# Mutating an antibody Fv against a bacterial discoidin domain-containing protein

The target is a bacterial discoidin domain-containing protein, possibly a single domain of it: MLSRGKPVTVSSVEPGSAHAAANAVDGNTTTRWGSAYADPQWISVDLGASRTLDRVRLTWEAAYARAYQVQVSPDNVTWSPVHTTTTGDGGVDDIAISATGRYLRVQCTQRALPAYGYSLWELEVHGS

Starting Fv, numbered sequentially along each chain: VH: EVQLVESGGGLVQPGGSLRLSCATSGYTPNTPYMHWMRQAPGKGLEWVAGILLYSGKTSYADSVKGRFTISVDKSKNTLYLQMNSLRAEDTAVYYCARDGILDGGSPPKAMDVWGQGTLVTVSS VL: DIQMTQSPSSLSASVGDRVTITCRASQDILKVLNWYQQKPGKAPKLLIYYADRLQSGVPSRFSGSGSGTDYTLTISSLQPEDFATYYCQQEASWPFTFGAGTKVEIK

Computed backbone of the complex, before any changes:
């Protein structure tokens, strides 16, 4: 587990909510990140150093992404996709990847609930 | 405590216009949407229009698109529905409601506060 | 648009009866379903949100259940003040849509 307690940044937090970015990496499945009600939205974790990444596990709340991309970056500026879907079904997405990077980002482009945003209980990044 | 009070209903001829107002007291920033619903005499509830307060993005039922405009004046805590090109089928009691965050939101939210309604009658 | 099919359209019941009202969505609405009570001449009142959560101040004889496309409102022991019309409503997608209503009348 490379992501637990690491610094996270997000495109937005749902106004007036307690659904802050850090909730996605705190290991508490009763806390979540929730975005503003718009597309696109993203969450990025700083792993602290360049790492070899082999697995990403996403635990979605009911307001999940139907379309999203998992991306990696050395500098939080230039992003390389490592997983793409337009058929997300929520729940737990357990994704095998092969990448090297310091930053991992989930970029969401289509909401499952258009009257809401995006929400993640947990974002787990695994590797060495 | 949030309270909503509609006004501006009345009798109007087909093709006419009315502006409904919904005065909000006790309003908080934790209300993502405000909506207008309507209910024709003896009929069920129909959602008419909604507005996302922090962006101003609007949505409309197909039956009213191009004829009705939802807007908000945040300085007056007042929601409006401008109704143009009115038809007999628009005859209804019109309700405003807030779509408020519950249990910390995202989801859930629900229309937990409604106004008393204002009657619009479109008749020759 | 998401169609909300509510049944029955009306029912007659006695005080103390268990009442069940159903609502079916034309597609999965992910539990984003609310129930409202409306008495004649009054605005609707929120009873249940997110399929099964009881709104503050609503008596515990009201309960909701369901997931996917199929949802149920139950009144465990009908009281005189419960004779009203009940509506389901989805907020999963635009436009928001209501069921046609269920009128609960005295037998």
């Amino acid at each position: 587990m490379l992501s637990r307690g690491k610094p996270v940044t997000v495109s937005s937090v749902e106004p007036g909510s307690a659904h802050a970015a850090a909730n996605a990496v705190d290991g508490n499945t009763t806390t979540r990140w929730g975005s503003a009600y718009a597309d696109p939205q993203w969450i990025s974790v700083d792993l602290g150093a360049s790492r070899t990444l082999d697995r990403v596990r996403l635990t979605w709340e009911a307001a999940y992404a139907r379309a999203y991309q998992v991306q990696v970056s050395p500098d939080n500026v230039t992003w390389s996709p490592v997983h793409t879907t337009t058929t997300g079904d929520g729940g737990v997405d357990d994704i095998a990847i092969s990448a090297t990077g310091r930053y991992l980002r989930v970029q969401c482009t289509q909401r499952a609930l258009p009257a809401y945003g995006y929400s993640l209980w947990e974002l787990e990044v695994h590797g060495s | 405590e949030v309270q909503l009070v509609e006004s501006g209903g009345g009798l109007v001829q087909p093709g006419g216009s009315l502006r409904l107002s919904c005065a909000t007291s006790g309003y908080t920033p934790n209300t993502p949407y405000m909506h207008w619903m309507r209910q024709a005499p003896g009929k069920g509830l129909e959602w008419v229009a909604g507005i996302l307060l922090y962006s101003g993005k609007t949505s409309y039922a197909d039956s009213v698109k191009g004829r009705f405009t939802i807007s908000v004046d945040k300085s007056k805590n007042t929601l409006y529905l401008q109704m143009n090109s009115l038809r007999a089928e628009d005859t209804a009691v019109y309700y405003c409601a807030r779509d408020g965050i519950l249990d910390g939101g995202s989801p859930p939210k629900a229309m937990d506060v409604w106004g008393q309604g204002t009657l619009v009658t479109v008749s020759s | 648009d998401i169609q909300m099919t509510q049944s029955p359209s009306s029912l007659s019941a006695s005080v103390g009866d268990r009442v069940t009202i159903t609502c079916r969505a034309s597609q999965d609405i992910l539990k984003v379903l609310n129930w409202y009570q409306q008495k004649p001449g009054k605005a609707p009142k929120l009873l249940i949100y997110y399929a099964d959560r009881l709104q503050s101040g609503v008596p515990s004889r009201f309960s909701g259940s369901g997931s996917g496309t199929d949802y149920t409102l139950t009144i465990s022991s009908l009281q005189p003040e419960d004779f009203a019309t009940y509506y389901c409503q989805q907020e999963a997608s635009w436009p928001f849509t209501f069921g046609a209503g269920t009128k609960v009348e005295i037998k």

All structures and binding changes here come from computational prediction, not lab measurement.

## Step 1: heavy D103G, G105S and K109R

In CDR-H3, heavy D103 makes no lasting contact, G105 grazes target R32, and K109 rests against target Y116.

The trio is expected to help and becomes the running best. The Fv repositions, with heavy R109 forming a salt bridge to target E61 and lying against L113 and Y116. Heavy S105 gains a backbone hydrogen bond to target R32, and heavy D99 hydrogen-bonds to target Y116. These gains plausibly outweigh placing the new arginine near positively charged target R32.

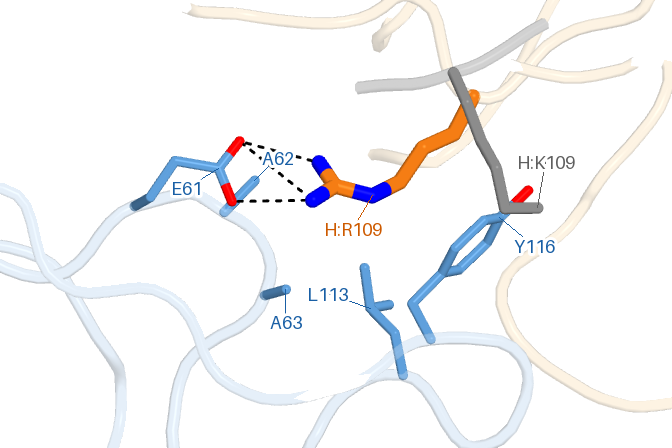
Heavy K109R near target E61, L113 and Y116, with the old binder overlaid on the new pose (old side chain gray, new orange, target blue). These views use one predicted model apiece and draw its polar contacts as dashes; the text follows the consensus of the predictions, so the two can differ.

## Step 2: heavy L102G and R109H

Heavy L102, also in CDR-H3, touches target E14 and G16, and its backbone bonds to H19. Heavy R109 holds the salt bridge.

Together these are expected to help, so both join the running best. Heavy H109 hydrogen-bonds to and nestles against target E61, keeping L113 and Y116. Heavy G102 only brushes the target, heavy I101 now supplies the backbone bond to target H19, and heavy S105 loses its contacts. Histidine may satisfy the acid without repelling target R32, while glycine may let the loop relax.

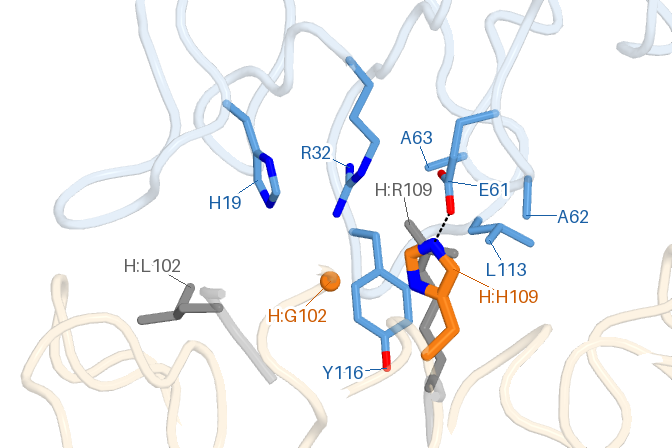
Heavy R109H and L102G with target H19, R32, E61, L113 and Y116.

## Step 3: heavy Y54A, light F96Y

Heavy Y54 in CDR-H2 covers target P15 and A36 and hydrogen-bonds to the Y37 backbone. Light F96 in CDR-L3 meets target A115 and Y116.

This pair is expected to hurt badly and is dropped. No reliable pose emerges. Alanine removes a ring and its bonding hydroxyl, while the added light-chain hydroxyl may crowd a snug site.

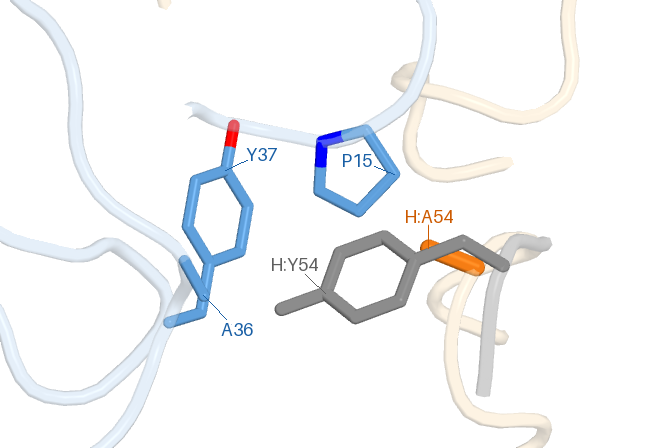
Heavy Y54A, overlaid on the earlier pose, beside target P15, A36 and Y37.

## Step 4: heavy I101V and H109S

Heavy I101 bonds through its backbone to target H19, while heavy H109 spans target E61, L113 and Y116.

The running best stays, as these are expected to hurt severely. The Fv moves, heavy V101 disengages, and heavy S109 merely skims target Y116, which also loses heavy Y33 and D99. Serine is probably too short to fill the histidine's space.

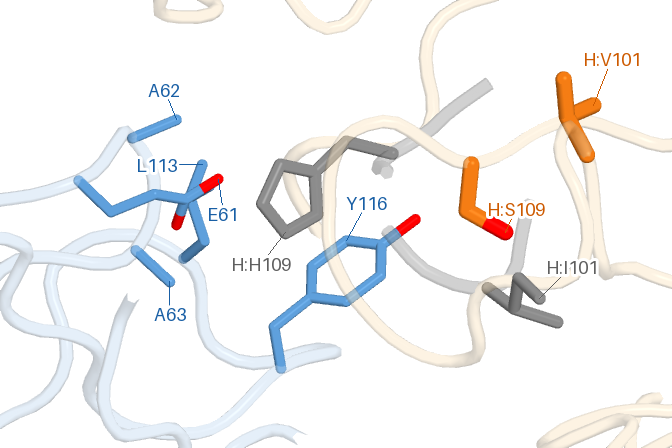
Heavy H109S and I101V with target E61, L113 and Y116.

## Step 5: heavy Y33R, light V32L and A92G

Heavy Y33 in CDR-H1 contacts target Y37, A115 and Y116 and hydrogen-bonds to the A115 backbone. Light V32 in CDR-L1 touches target L113, and light A92 grazes target A112 through P114.

The set is expected to hurt greatly and is discarded. The Fv cannot be placed with confidence, but a flexible, charged arginine seems a poor substitute for a ring among these largely nonpolar neighbors.

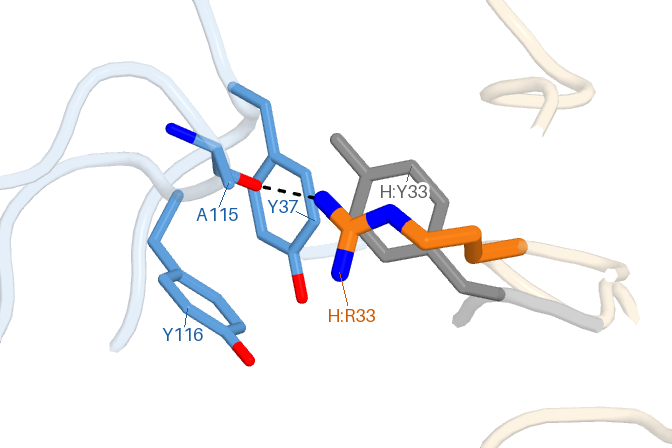
Heavy Y33R with target Y37, A115 and Y116.

## Step 6: heavy Y54K and G102K

Lysines replace heavy Y54, which lies over target P15 and A36, and heavy G102, which skims target H19 and R32.

They are expected to hurt a great deal, and neither is kept. In an altered pose, heavy K54 retains only target P15, heavy K102 finds no partner, and heavy I101 loses its bond to target H19. Lysine likely cannot reproduce tyrosine's flat surface.

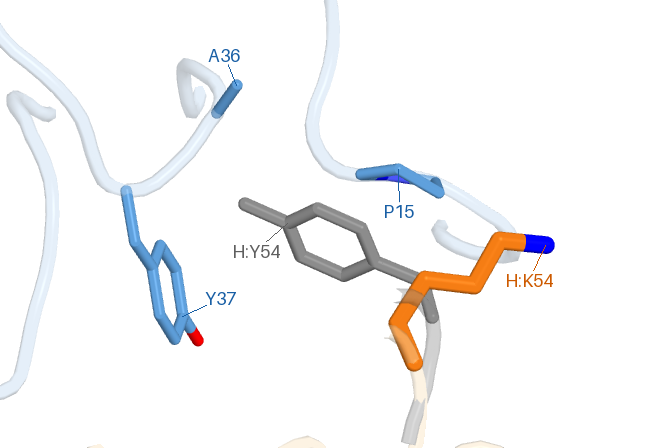
Heavy Y54K beside target P15, A36 and Y37.

## Step 7: heavy I101V, light L30P and F96L

Light L30 in CDR-L1 sits against target Y64 and A112, light F96 meets target A115 and Y116, and heavy I101 bonds to target H19.

Expected to hurt sharply, this combination is set aside. Light P30 keeps only target Y64, light L96 loses steady contact, and heavy V101 lacks the backbone bond. The smaller side chains probably leave gaps that new contacts from light E91 and S93 cannot offset.

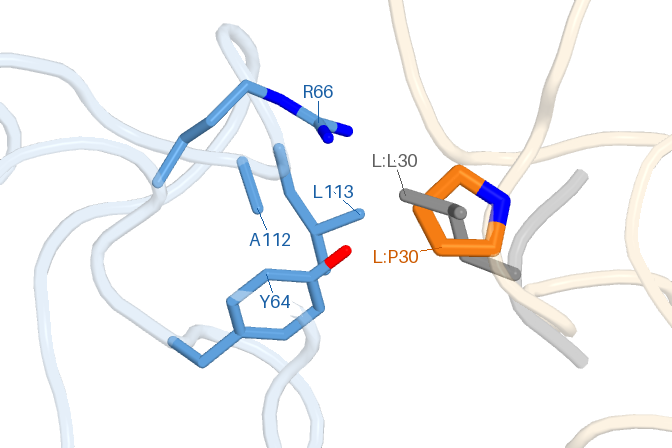
Light L30P near target Y64, R66, A112 and L113.

## Step 8: light L30W, Y50S and E91Q

Light L30 touches target Y64 and A112, light Y50 in CDR-L2 leans on target A62, and light E91 hydrogen-bonds to target Y116.

These mutations are expected to hurt, so the running best stands. Light Q91 preserves the hydrogen bond, but light W30 reaches only target Y64 and light S50 lets go of target A62. Lost packing is a likely cause.

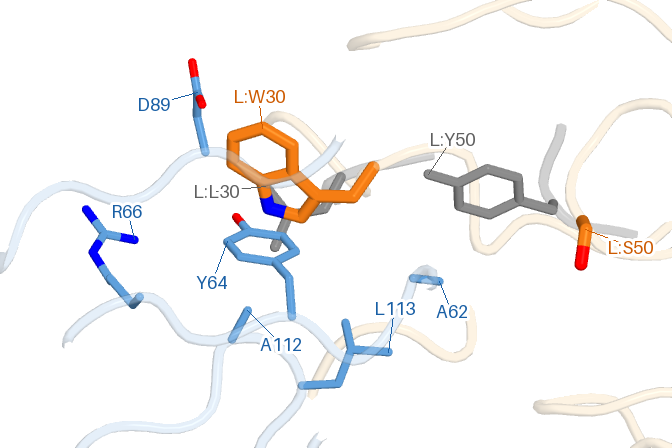
Light L30W and Y50S with target A62, Y64 and A112.

## Step 9: heavy Y33F, light V32T

Heavy Y33 bonds to the target A115 backbone, and light V32 rests against target L113.

Both swaps roughly preserve shape, yet the pair is expected to hurt badly and is rejected. There is no dependable pose. Phenylalanine lacks the bonding hydroxyl, and threonine puts a polar group beside a leucine, so either could be responsible.

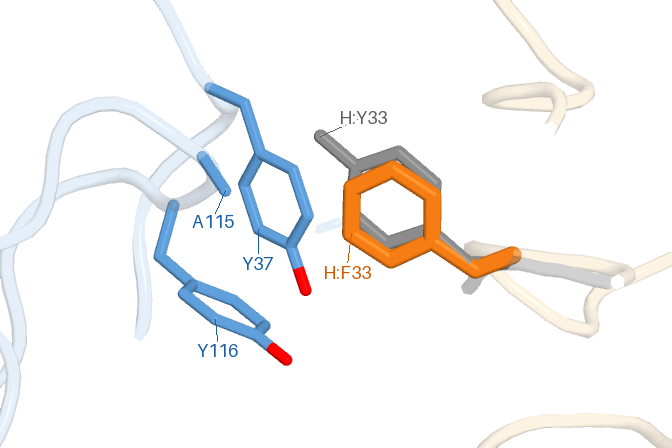
Heavy Y33F with target Y37, A115 and Y116.

## Step 10: heavy Y54R, light Y50A

Two tyrosines change: heavy Y54, at target P15, A36 and Y37, and light Y50, at target A62.

Replacing them is expected to hurt substantially, so both tyrosines stay. Heavy R54 keeps target P15 and forms a salt bridge with E14, but gives up A36 and Y37. Light A50 contacts nothing consistently. The new charge pair apparently cannot repay those losses.

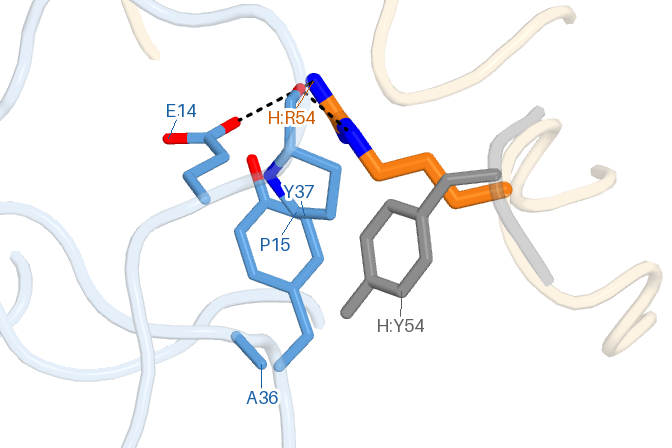
Heavy Y54R beside target E14, P15, A36 and Y37.

## Step 11: heavy Y54T and G102V

Beta-branched residues replace heavy Y54, which bonds to the target Y37 backbone, and heavy G102, close to target H19 and R32.

The variant is expected to hurt severely and goes no further. Heavy T54 touches only target P15, and as the Fv resettles, heavy Y33 and D99 lose target Y116. Threonine probably lacks reach, and valine may restrict the loop.

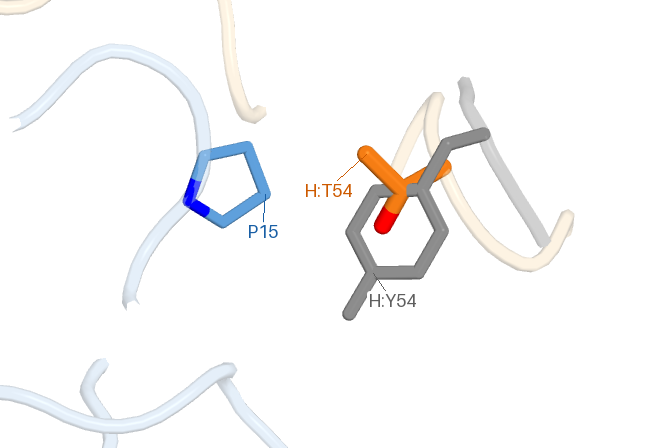
Heavy Y54T near target P15, with the old binder overlaid on the new pose.

## Step 12: heavy G102L, light W94F

Heavy G102, skimming target H19 and R32, reverts to leucine. Light W94 in CDR-L3 lies against target A115.

This is expected to hurt, leaving the running best unchanged. Light F94 still meets target A115, but heavy L102 does not recover its earlier contacts. The Fv reorients, and heavy Y33 and D99 lose interactions with target Y116, although heavy H109 gains hydrogen bonds. That fits a preference for glycine without isolating it.

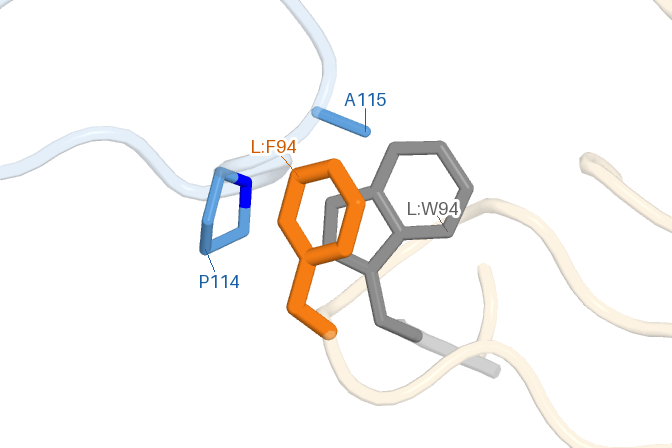
Light W94F beside target P114 and A115.

## Step 13: heavy L52I and G102L, light W94F

The previous pair returns with a mutation at heavy L52, a CDR-H2 residue resting on target Y37.

The three are expected to hurt greatly, and none is retained. Heavy I52 only grazes target Y37, and the Fv again moves. Since heavy L52I is the only difference from step 12, it appears to add the extra damage, perhaps because branching nearer the backbone fits the ring poorly.

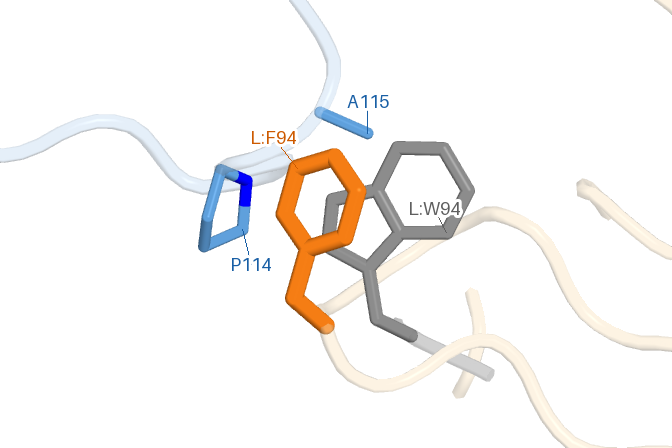
Light W94F with target P114 and A115.

## Step 14: heavy Y33D, light L30F and E91Y

Heavy Y33 spans target Y37, A115 and Y116, light L30 contacts target Y64 and A112, and light E91 bonds to target Y116.

The running best holds, with this set expected to hurt heavily. The pose is too uncertain to read. Aspartate removes a ring and tyrosine adds bulk, possibly disturbing the fit around target Y116 from both chains.

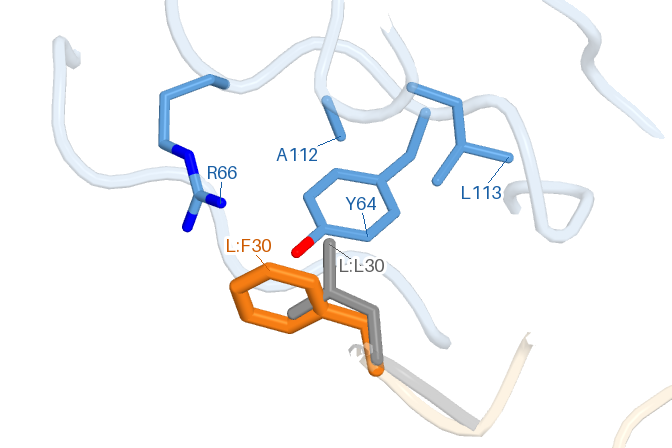
Light L30F, overlaid on the earlier pose, near target Y64 and A112.

## Step 15: heavy L52P and Y54F, light W94M

Heavy L52 and Y54 both engage target Y37, and light W94 covers target A115.

These are expected to hurt a lot and are dropped. No trustworthy pose results. Proline may distort CDR-H2, phenylalanine cannot make tyrosine's hydrogen bond, and methionine offers less surface than tryptophan.

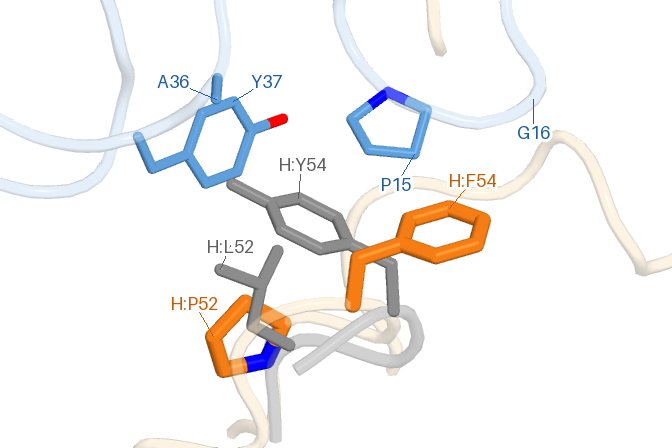
Heavy Y54F and L52P with target P15, G16, A36 and Y37.

## Step 16: heavy Y33F and Y54H, light W94I

Heavy Y33 and Y54 bond to the target backbone at A115 and Y37, respectively, and light W94 touches target A115.

Changing all three is expected to hurt severely, so the running best remains. The placement is again unreliable, though altering both backbone-bonding tyrosines is a plausible cause.

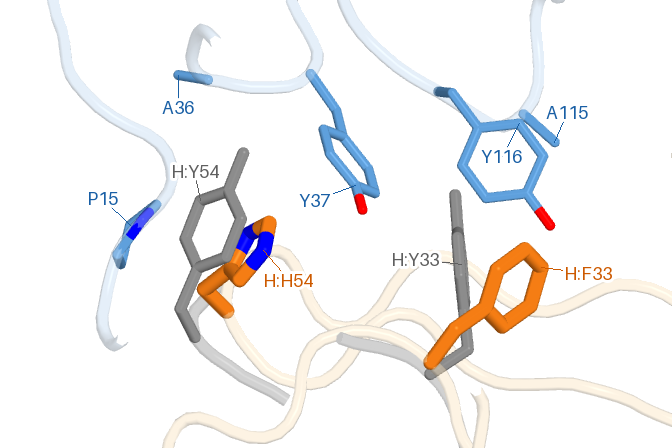
Heavy Y33F and Y54H with target P15, Y37, A115 and Y116.

## The overall best and what this target wants

The best design comes from step 2, carries heavy L102G, D103G, G105S and K109H, and is predicted to bind far better than the start, with a confidently modelled interface: VH: EVQLVESGGGLVQPGGSLRLSCATSGYTPNTPYMHWMRQAPGKGLEWVAGILLYSGKTSYADSVKGRFTISVDKSKNTLYLQMNSLRAEDTAVYYCARDGIGGGSSPPHAMDVWGQGTLVTVSS VL: DIQMTQSPSSLSASVGDRVTITCRASQDILKVLNWYQQKPGKAPKLLIYYADRLQSGVPSRFSGSGSGTDYTLTISSLQPEDFATYYCQQEASWPFTFGAGTKVEIK

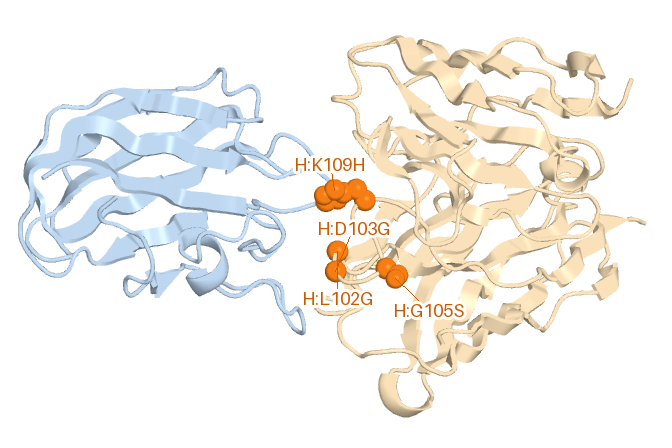
The final complex, with the target pale blue, the binder pale orange and side chains differing from the start as orange spheres.

The predictions favor enclosing the target loop from A112 to Y116 with both chains. That means tyrosine at heavy 33, aromatics at light 94 and 96, aliphatic side chains at light 30 and 32, and hydrogen-bond partners for target Y116 at heavy 99 and light 91. Heavy 109 does best when it reaches target E61, particularly as histidine alongside glycine at heavy 102.

Around target P15, A36 and Y37, they favor leucine at heavy 52 and tyrosine at heavy 54, while light Y50 covers target A62.

They argue against shrinking the contacting rings, removing the hydroxyls of heavy Y33 and Y54, swapping those tyrosines for charged residues, or adding bulk at heavy 102. Because the mutations come in groups, most of these single-position preferences remain inferences.